Designing an antibody against a charged protein surface

The site on this bacterial DUF2442 domain-containing protein posed a problem of mixed chemistry. Acidic and basic side chains lay among valines, alanines and prolines, and any binder covering them had to repay the cost of stripping water from the charges. The binder was an antibody Fv. Every structure and binding outcome described here was computed rather than measured.

Target sequence: MNPCVKTVQVTDDYSLILQFTDGSRGVYDCKPLLDFGVFKELRDKPYFKRAAVEHGTVVWPHEQDICPDTLYLDSVKLENAT

Starting Fv: VH: QVQLQESGPGLVKPSETLSLTCTVSGFTGSNLEVHWVRQAPGKGLEWLGVIDTDEDKEYNTPFTSRLTISVDTSKNQFSLKLSSVTAADTAVYYCARMKLTYFLHWGQGTLVTVSS VL: EIVLTQSPDFQSVTPKEKVTITCRASQSISKYLHWYQQKPDQSPKLLIKHASRLESGIPSRFSGSGSGTDFTLTINSLEAEDAATYYCQQGDKMPFTFGQGTKLEIK

Co-folded model of the target and the binder:
């Protein structure tokens, strides 16, 4: 089972900076999602910034969520700082 | 854990500016959103406005001409100023952190009395 | 602006009884209705989020239900410590609004 999301920070360009429960970090680009279905609401920058971690993944106020396996597998991994 | 603490003068003269600070500790994300809510003695809760650490803000309509909310991100300090106060502005003032759509963390509140 | 109307405004109740408080929204707010308890000289405390989800650490005698415009908070077996004022809050649209409150007292 892949690690879950522990923390999220949003960026100005619709990306998520993620820390996972295994200590790894990654960047997930949400821009490809913004044209689809319930994720169109994320285009509004003030709304996008209201992302939070619930149940091991990223959730927005109207319950848009991204599968935690998608976040782990498709994020670009960041090297841990010393 | 996220903790919020309001501070400021407890007494303000009519027509002057009420000024409060909310200091936030224990938050580690980049999307901190702090709301101001007040409660007149014996009355209900009234939402005043919100600001986040990118300085995006919204004010409740009745307060748009008198209310200023600001943030100092280097200190995680949020400020509220309400100009031209009257006795009707006497209330306990809270800062609160919203998660998704609900107010999860509240400060202890600070009473501000507007009196001569 | 979305107006939340609570009922009753005040209720005096006997311990162990079931208490029901309602909140009616002036327009649909889906499930984005939250309940708070406030004791004298204290900050509000979140009880129920998203209409029916109990916040961590809140006793199971509290429950919530509803969607759209009509919502209910239930206390199944009232304890003396539950004497407080209860507020509903909508989180669907700014400006965020609260109900006028329901004060519960113990007989």
């Amino acid at each position: 089972m892949n690690p879950c999301v522990k923390t999220v920070q949003v960026t100005d360009d619709y990306s998520l900076i993620l820390q996972f429960t295994d200590g790894s970090r990654g960047v997930y680009d949400c821009k490809p999602l913004l044209d689809f279905g319930v994720f169109k609401e994320l285009r509004d920058k003030p709304y996008f910034k209201r992302a939070a971690v619930e149940h091991g993944t990223v959730v927005w106020p109207h319950e848009q969520d991204i599968c935690p396996d998608t976040l782990y597998l498709d994020s670009v991994k960041l090297e841990n700082a010393t | 854990q996220v903790q919020l603490q309001e501070s400021g003068p407890g007494l303000v003269k009519p027509s002057e500016t009420l000024s409060l600070t909310c200091t936030v500790s224990g938050f580690t994300g980049s999307n901190l959103e702090v709301h101001w809510v007040r409660q007149a003695p014996g009355k209900g809760l009234e939402w005043l406005g919100v600001i986040d650490t990118d300085e995006d803000k919204e004010y409740n309509t009745p307060f748009t001409s008198r209310l200023t909310i600001s943030v100092d991100t280097s200190k995680n300090q949020f400020s509220l100023k309400l100009s031209s106060v009257t006795a009707a502005d006497t209330a306990v003032y809270y800062c609160a952190r919203m998660k998704l759509t609900y107010f999860l963390h509240w400060g202890q509140g600070t009473l501000v009395t507007v009196s001569s | 602006e979305i107006v939340l109307t609570q009922s009753p405004d005040f209720q005096s109740v006997t311990p162990k009884e079931k208490v029901t408080i309602t909140c009616r929204a002036s327009q649909s707010i889906s499930k984005y209705l939250h309940w708070y308890q406030q004791k004298p000289d204290q900050s509000p405390k979140l009880l129920i989020k998203h209409a029916s989800r109990l916040e961590s650490g809140i006793p199971s005698r509290f429950s919530g239900s509803g969607s759209g415009t009509d919502f209910t908070l239930t206390i199944n077996s009232l304890e003396a410590e539950d004497a407080a004022t209860y507020y509903c809050q909508q989180g669907d649209k700014m400006p965020f609004t609260f109900g006028q409150g329901t004060k519960l007292e113990i007989k």

Binder residues carry H: for the heavy chain or L: for the light chain, and target residues have no prefix. Numbering is sequential along each chain. A script chose the swaps, and each mutant was compared with its parent, the best design up to then. The starting Fv could not be placed reliably on the target.

The first mutant changed L:glycine 91 to aspartate in CDR-L3, and the prediction amounted to a setback. Neither version had a dependable pose, so no contacts explained the difference. The starting Fv remained the parent.

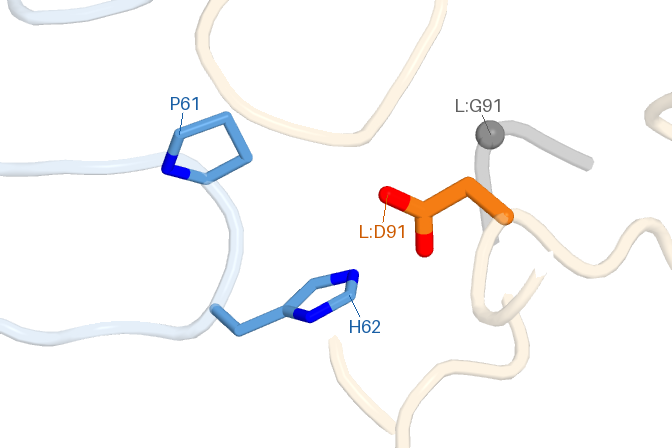
L:glycine 91 to aspartate beside Pro61 and His62, with the old side chain gray, the new one orange and target residues blue. Only one of the repeated predictions is pictured each time, with dashes for its possible hydrogen bonds; a bond that most other predictions lack is treated as absent in the text.

With H:glycine 29 to aspartate in CDR-H1 and H:threonine 101 to aspartate in CDR-H3, the binder was expected to bind more avidly than its parent. A definite pose emerged, in which H:Asp29 grazed Thr7 and H:Asp101 rested against Pro61. These modest contacts did not explain why acids suited either position, and neither swap could take sole credit. Both were carried forward.

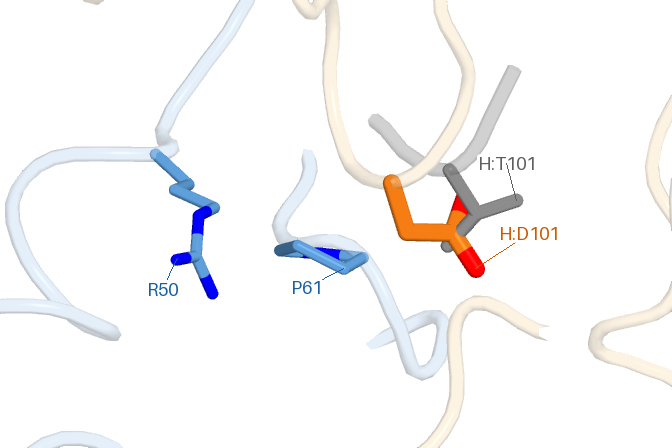
H:threonine 101 to aspartate, with Arg50 and Pro61.

The next mutant combined H:aspartate 52 to glutamate in CDR-H2, H:methionine 98 to aspartate in CDR-H3 and L:aspartate 92 to tyrosine in CDR-L3. According to the prediction, it was worse at holding the target. In the parent, H:Asp52 formed a salt bridge with Lys49, H:Met98 brushed Arg50, and the L:Asp92 backbone hydrogen-bonded to His62. The mutant lacked a reliable pose and was dropped. A longer acid might have misaligned the bridge, although either other swap could have been responsible.

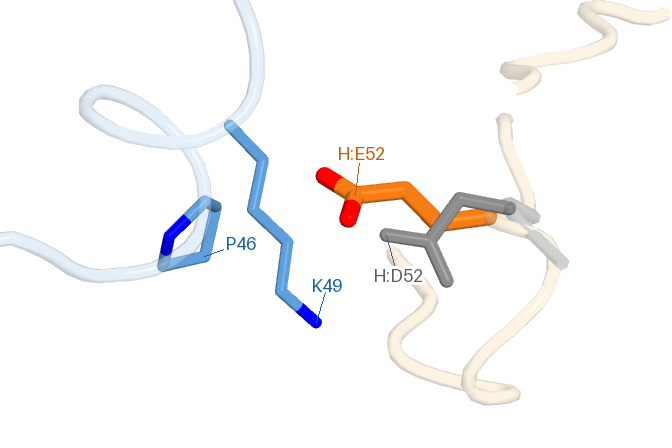
H:aspartate 52 to glutamate, laid onto the parent's pose near Pro46 and Lys49.

Once H:serine 30 to glutamate in CDR-H1 and L:arginine 53 to histidine in CDR-L2 were introduced, modelled binding was neither appreciably tighter nor weaker. H:Ser30 had leaned on Gln9, whereas the longer H:Glu30 hydrogen-bonded to the Val53 backbone. Meanwhile, L:His53 gave up the arginine's salt bridge with Glu54 and found no lasting partner. Gain and loss may have cancelled, and the parent stayed.

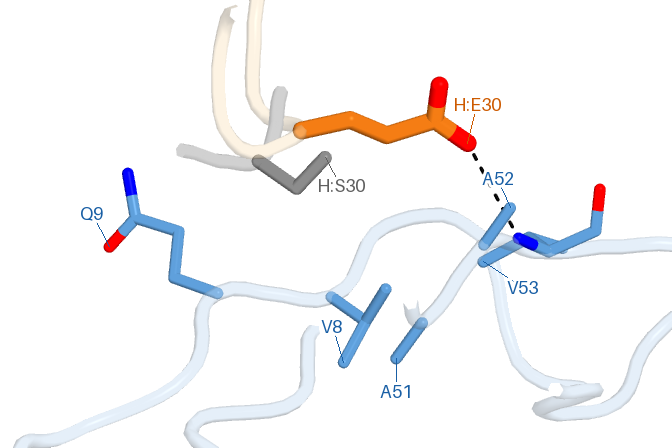
H:serine 30 to glutamate among Val8, Gln9, Ala51, Ala52 and Val53.

For L:arginine 53 to valine with L:aspartate 92 to isoleucine, the computed effect on binding was unfavorable. The pose became uncertain. Valine could not replace the salt bridge to Glu54, and branched isoleucine might have disturbed the backbone hydrogen bond from L:Asp92 to His62. Neither swap was kept.

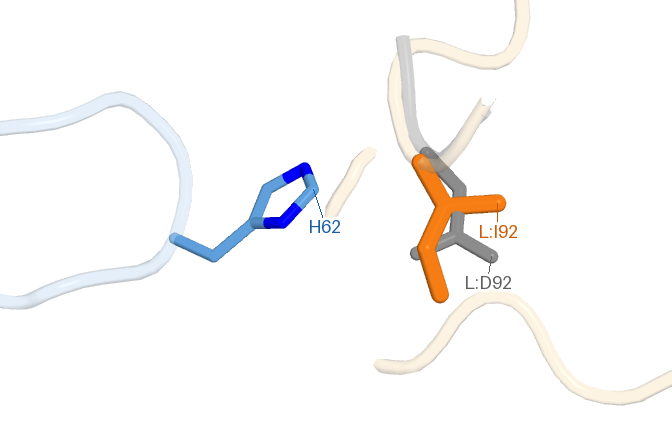
L:aspartate 92 to isoleucine next to His62.

L:glycine 91 to aspartate was then tried on the current parent, and the predicted verdict was a setback. The glycine backbone had hydrogen-bonded to His62, while the discarded mutant had no settled placement. Glycine lets a backbone approach closely and bend unusually, which might explain why aspartate fared poorly in both backgrounds.

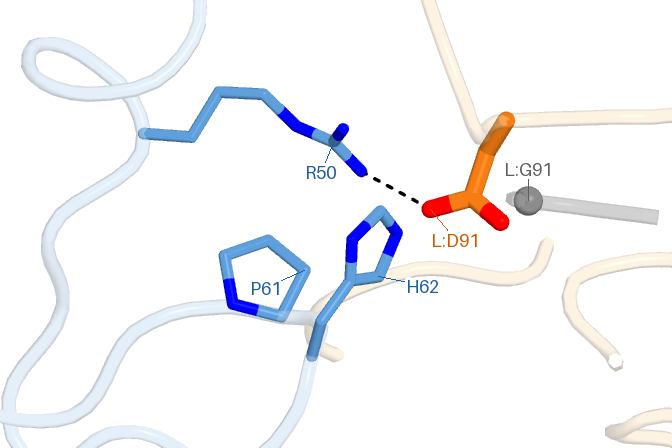
L:glycine 91 to aspartate, with Arg50, Pro61 and His62.

A mutant carrying L:tyrosine 32 to isoleucine in CDR-L1, plus L:methionine 94 to tyrosine and L:phenylalanine 96 to glutamate in CDR-L3, was predicted to bind more avidly than the parent. L:Met94 had only skimmed Arg50, and L:Phe96 had lain against it. Now L:Tyr94 offered that arginine a hydrogen bond and L:Glu96 a salt bridge, both well suited to its positive guanidinium group. L:Ile32 touched Pro61 and His62 but lost the tyrosine's hydrogen bond to the His62 backbone.

Elsewhere, H:Phe27 met Thr7, H:Ser30 met Ala52, and H:Asp29 paired backbone to backbone with Val8. The salt bridges from H:Lys99 to Glu54 and from L:Lys31 to Glu63 disappeared. This mutant became the parent.

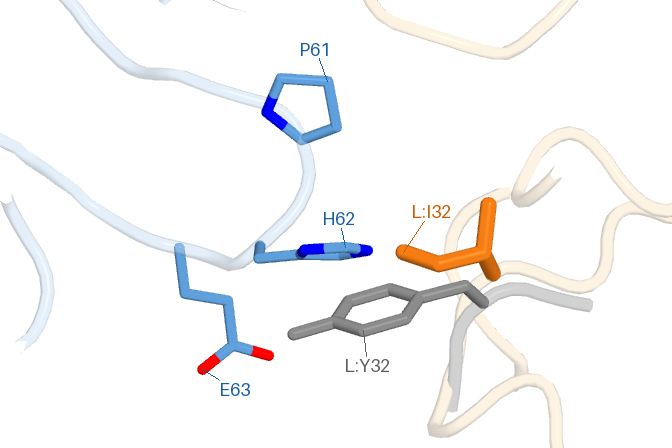
L:tyrosine 32 to isoleucine beside Pro61, His62 and Glu63.

Next came H:glutamate 58 to tyrosine in CDR-H2, H:lysine 99 to asparagine in CDR-H3 and L:isoleucine 32 to tyrosine, which left the modelled binder far worse at holding the target. No trustworthy pose remained, and the set was rejected. In the parent, H:Glu58 had no persistent contact, L:Ile32 lay on Pro61 and His62, and H:Lys99 stretched along Ala52 and hydrogen-bonded to the Val53 backbone. Asparagine might have been too small for that role, but its effect was not isolated.

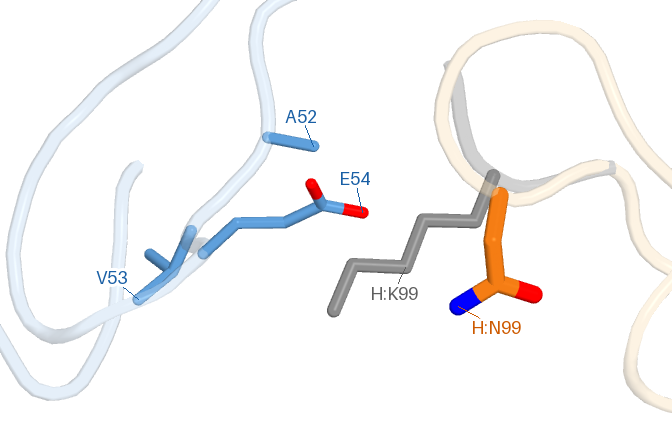
H:lysine 99 to asparagine, superimposed on the parent's pose by Ala52, Val53 and Glu54.

After L:isoleucine 32 to valine and L:glutamate 96 to aspartate, the binder was predicted to be about as tight as before. Each side chain lost a carbon, so L:Val32 scarcely reached Pro61 and His62, and L:Asp96 no longer bridged to Arg50. The thinner contacts did not explain the unchanged result, which suggested that this bridge was dispensable. The parent was retained.

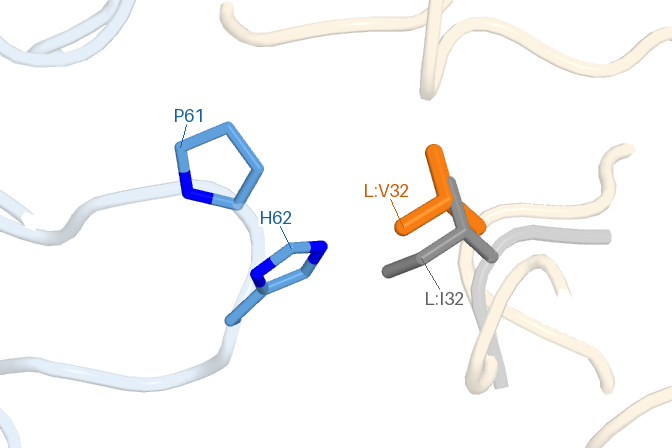
L:isoleucine 32 to valine, with Pro61 and His62.

Made alone, L:isoleucine 32 to tyrosine had a favorable computed effect on binding and was kept. Tyrosine gave up the Pro61 contact but lay against His62 and restored the hydrogen bond to its backbone, something a hydrocarbon side chain cannot supply. L:Lys31 regained its bridge to Glu63, while H:Leu100 lost touch with Val59. By inference, the earlier light-chain gain had come from L:Tyr94, L:Glu96 or both, and the large loss accompanying this same reversion had involved the heavy-chain swaps.

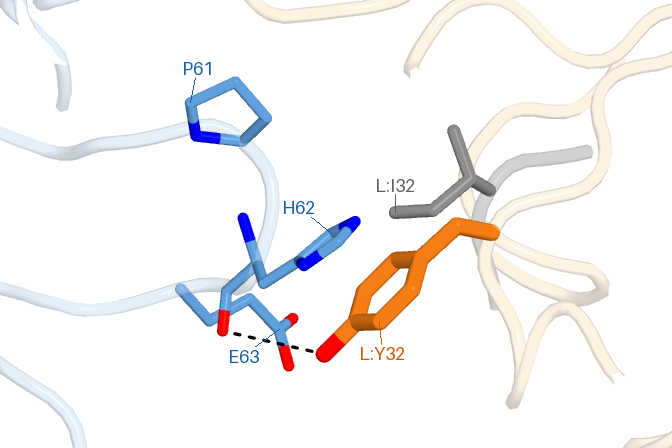
L:isoleucine 32 to tyrosine near Pro61, His62 and Glu63.

Together, H:aspartate 56 to tryptophan in CDR-H2, H:lysine 99 to histidine and L:histidine 50 to leucine in CDR-L2 added up to a predicted improvement. H:Trp56 traded a salt bridge with Lys49 for contact with Pro46, a natural partner for an aromatic ring, while other acids still served the lysine. H:His99 hydrogen-bonded to Glu54, replacing contacts with Ala52 and Val53. L:Leu50 rested against Glu63, whereas histidine had bonded to the Pro61 backbone.

Around them, L:Arg53 switched its bridge from Glu54 to Glu63, H:Asn31 bonded to the Lys49 backbone, and L:Tyr32 lost its hydrogen bond. No single swap could be credited, and all three passed into the parent.

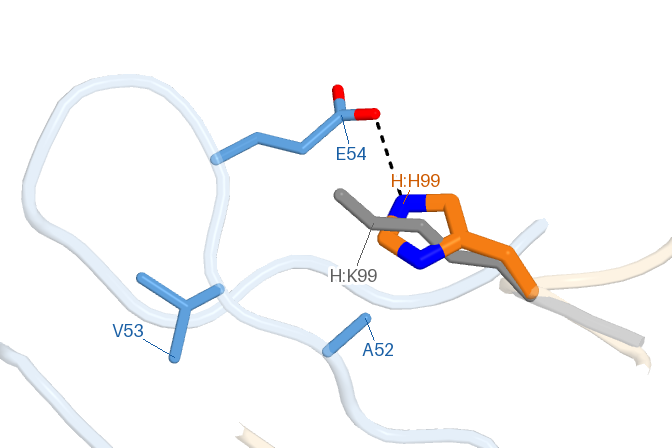
H:lysine 99 to histidine, with Ala52, Val53 and Glu54.

With H:leucine 100 to lysine and H:aspartate 101 to glutamate, both in CDR-H3, the binder was expected to bind far less avidly. H:Leu100 had nestled against Ala52, Trp60 and Pro61, its backbone hydrogen-bonded to Arg50. Lysine preserved these contacts, reached Val59 and bridged to Glu54, while H:Glu101 stayed on Pro61 and added a hydrogen bond to His62. Contacts alone therefore did not explain the loss. Possibly, burying a charge among nonpolar groups cost more than the new bonds repaid. The parent stayed.

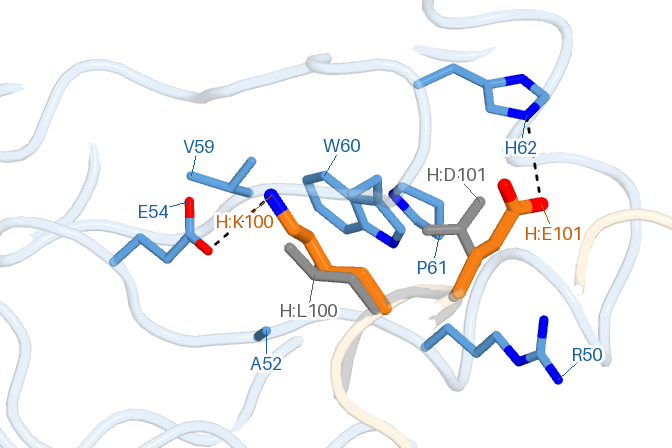
H:leucine 100 to lysine and H:aspartate 101 to glutamate amid Arg50, Ala52, Glu54, Val59, Trp60, Pro61 and His62.

H:histidine 99 to tyrosine, H:aspartate 101 to threonine and L:tyrosine 94 to methionine made the binder, by prediction, far worse at holding the target. They replaced residues that had engaged Glu54, Pro61 and Arg50, respectively, and the pose became unreliable. Two swaps undid parts of earlier gains, and tyrosine might have been too bulky for the histidine's place. Blame could not be apportioned, and none was kept.

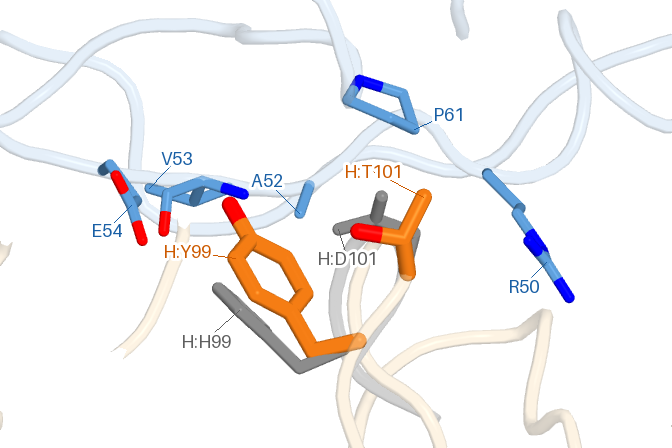
H:histidine 99 to tyrosine and H:aspartate 101 to threonine, laid onto the parent's pose with Arg50, Ala52, Val53, Glu54 and Pro61.

Once H:leucine 100 to isoleucine was introduced, the modelled binder became far weaker. It could no longer be placed with confidence and was set aside. Isoleucine matches leucine in size and polarity but branches nearer the backbone. The fit against Ala52, Trp60 and Pro61, or the backbone bond to Arg50, thus seemed to depend on shape as well as hydrophobicity.

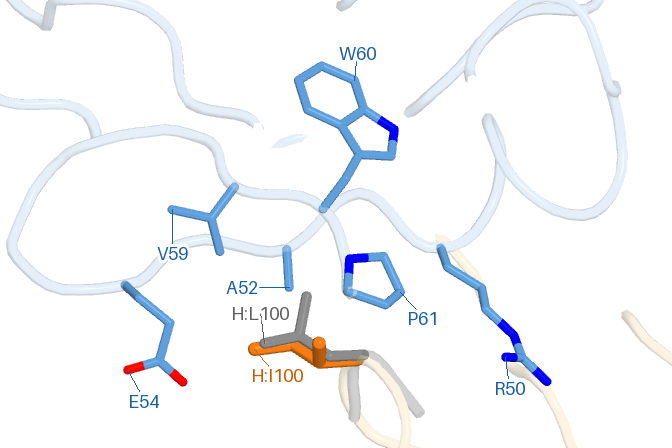
H:leucine 100 to isoleucine among Arg50, Ala52, Glu54, Val59, Trp60 and Pro61.

For H:aspartate 54 to glutamate in CDR-H2, the predicted effect on binding was essentially null. Either acid bridged to Lys49 and sat near the like charge of Asp12, apparently preserving the balance of attraction and repulsion. H:Asn31 exchanged its bond to the Lys49 backbone for contact with Gln9. The swap was not adopted.

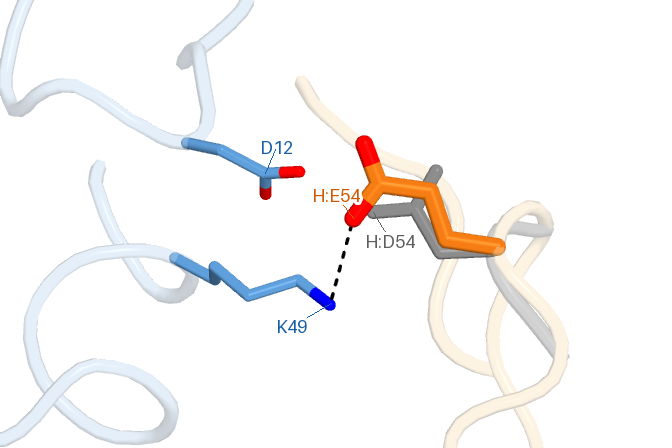
H:aspartate 54 to glutamate, with Asp12 and Lys49.

The best design overall carried H:Asp29, H:Trp56, H:His99, H:Asp101, L:Leu50, L:Tyr94 and L:Glu96. It was predicted to bind far better than the starting Fv, through a confidently modelled interface.

Final Fv: VH: QVQLQESGPGLVKPSETLSLTCTVSGFTDSNLEVHWVRQAPGKGLEWLGVIDTDEWKEYNTPFTSRLTISVDTSKNQFSLKLSSVTAADTAVYYCARMHLDYFLHWGQGTLVTVSS VL: EIVLTQSPDFQSVTPKEKVTITCRASQSISKYLHWYQQKPDQSPKLLIKLASRLESGIPSRFSGSGSGTDFTLTINSLEAEDAATYYCQQGDKYPETFGQGTKLEIK

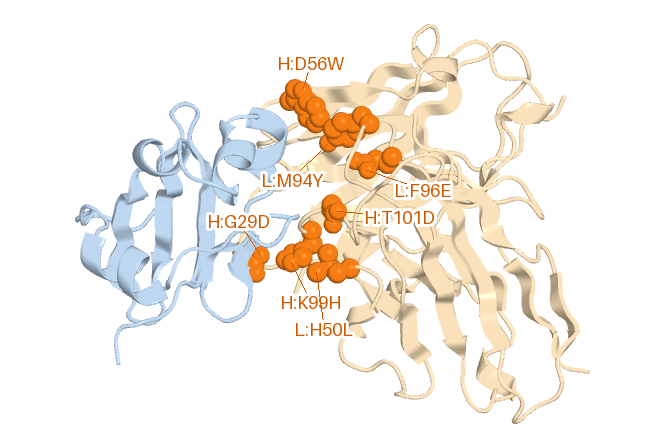
The whole final complex, with the target pale blue, the binder pale orange and side chains that differ from the start as orange spheres.

Taken together, the predictions favored a precisely shaped nonpolar contact surrounded by complementary polar groups. Leucine at H:100 fitted Ala52, Trp60 and Pro61, with H:Asp101 alongside. Arg50 took the acids H:Glu33 and L:Glu96, although the latter's bridge seemed expendable, and a hydrogen bond from L:Tyr94. Lys49 took acids at H:52 and H:54, with either length tolerated at H:54. Glu54 paired with the hydrogen-bonding rings of H:His99 and H:Tyr102, and Glu63 with the basic L:Lys31 and L:Arg53. Aromatic L:Tyr32 and H:Trp56 covered His62 and Pro46, while H:Asp29 held the Val8 backbone.

The models most directly disfavored isoleucine at H:100 and aspartate in place of L:Gly91. With less certainty, because the swaps came in groups, they also argued against a charge at H:100, asparagine or tyrosine at H:99, departures from aspartate at H:101, and bulky residues at L:92.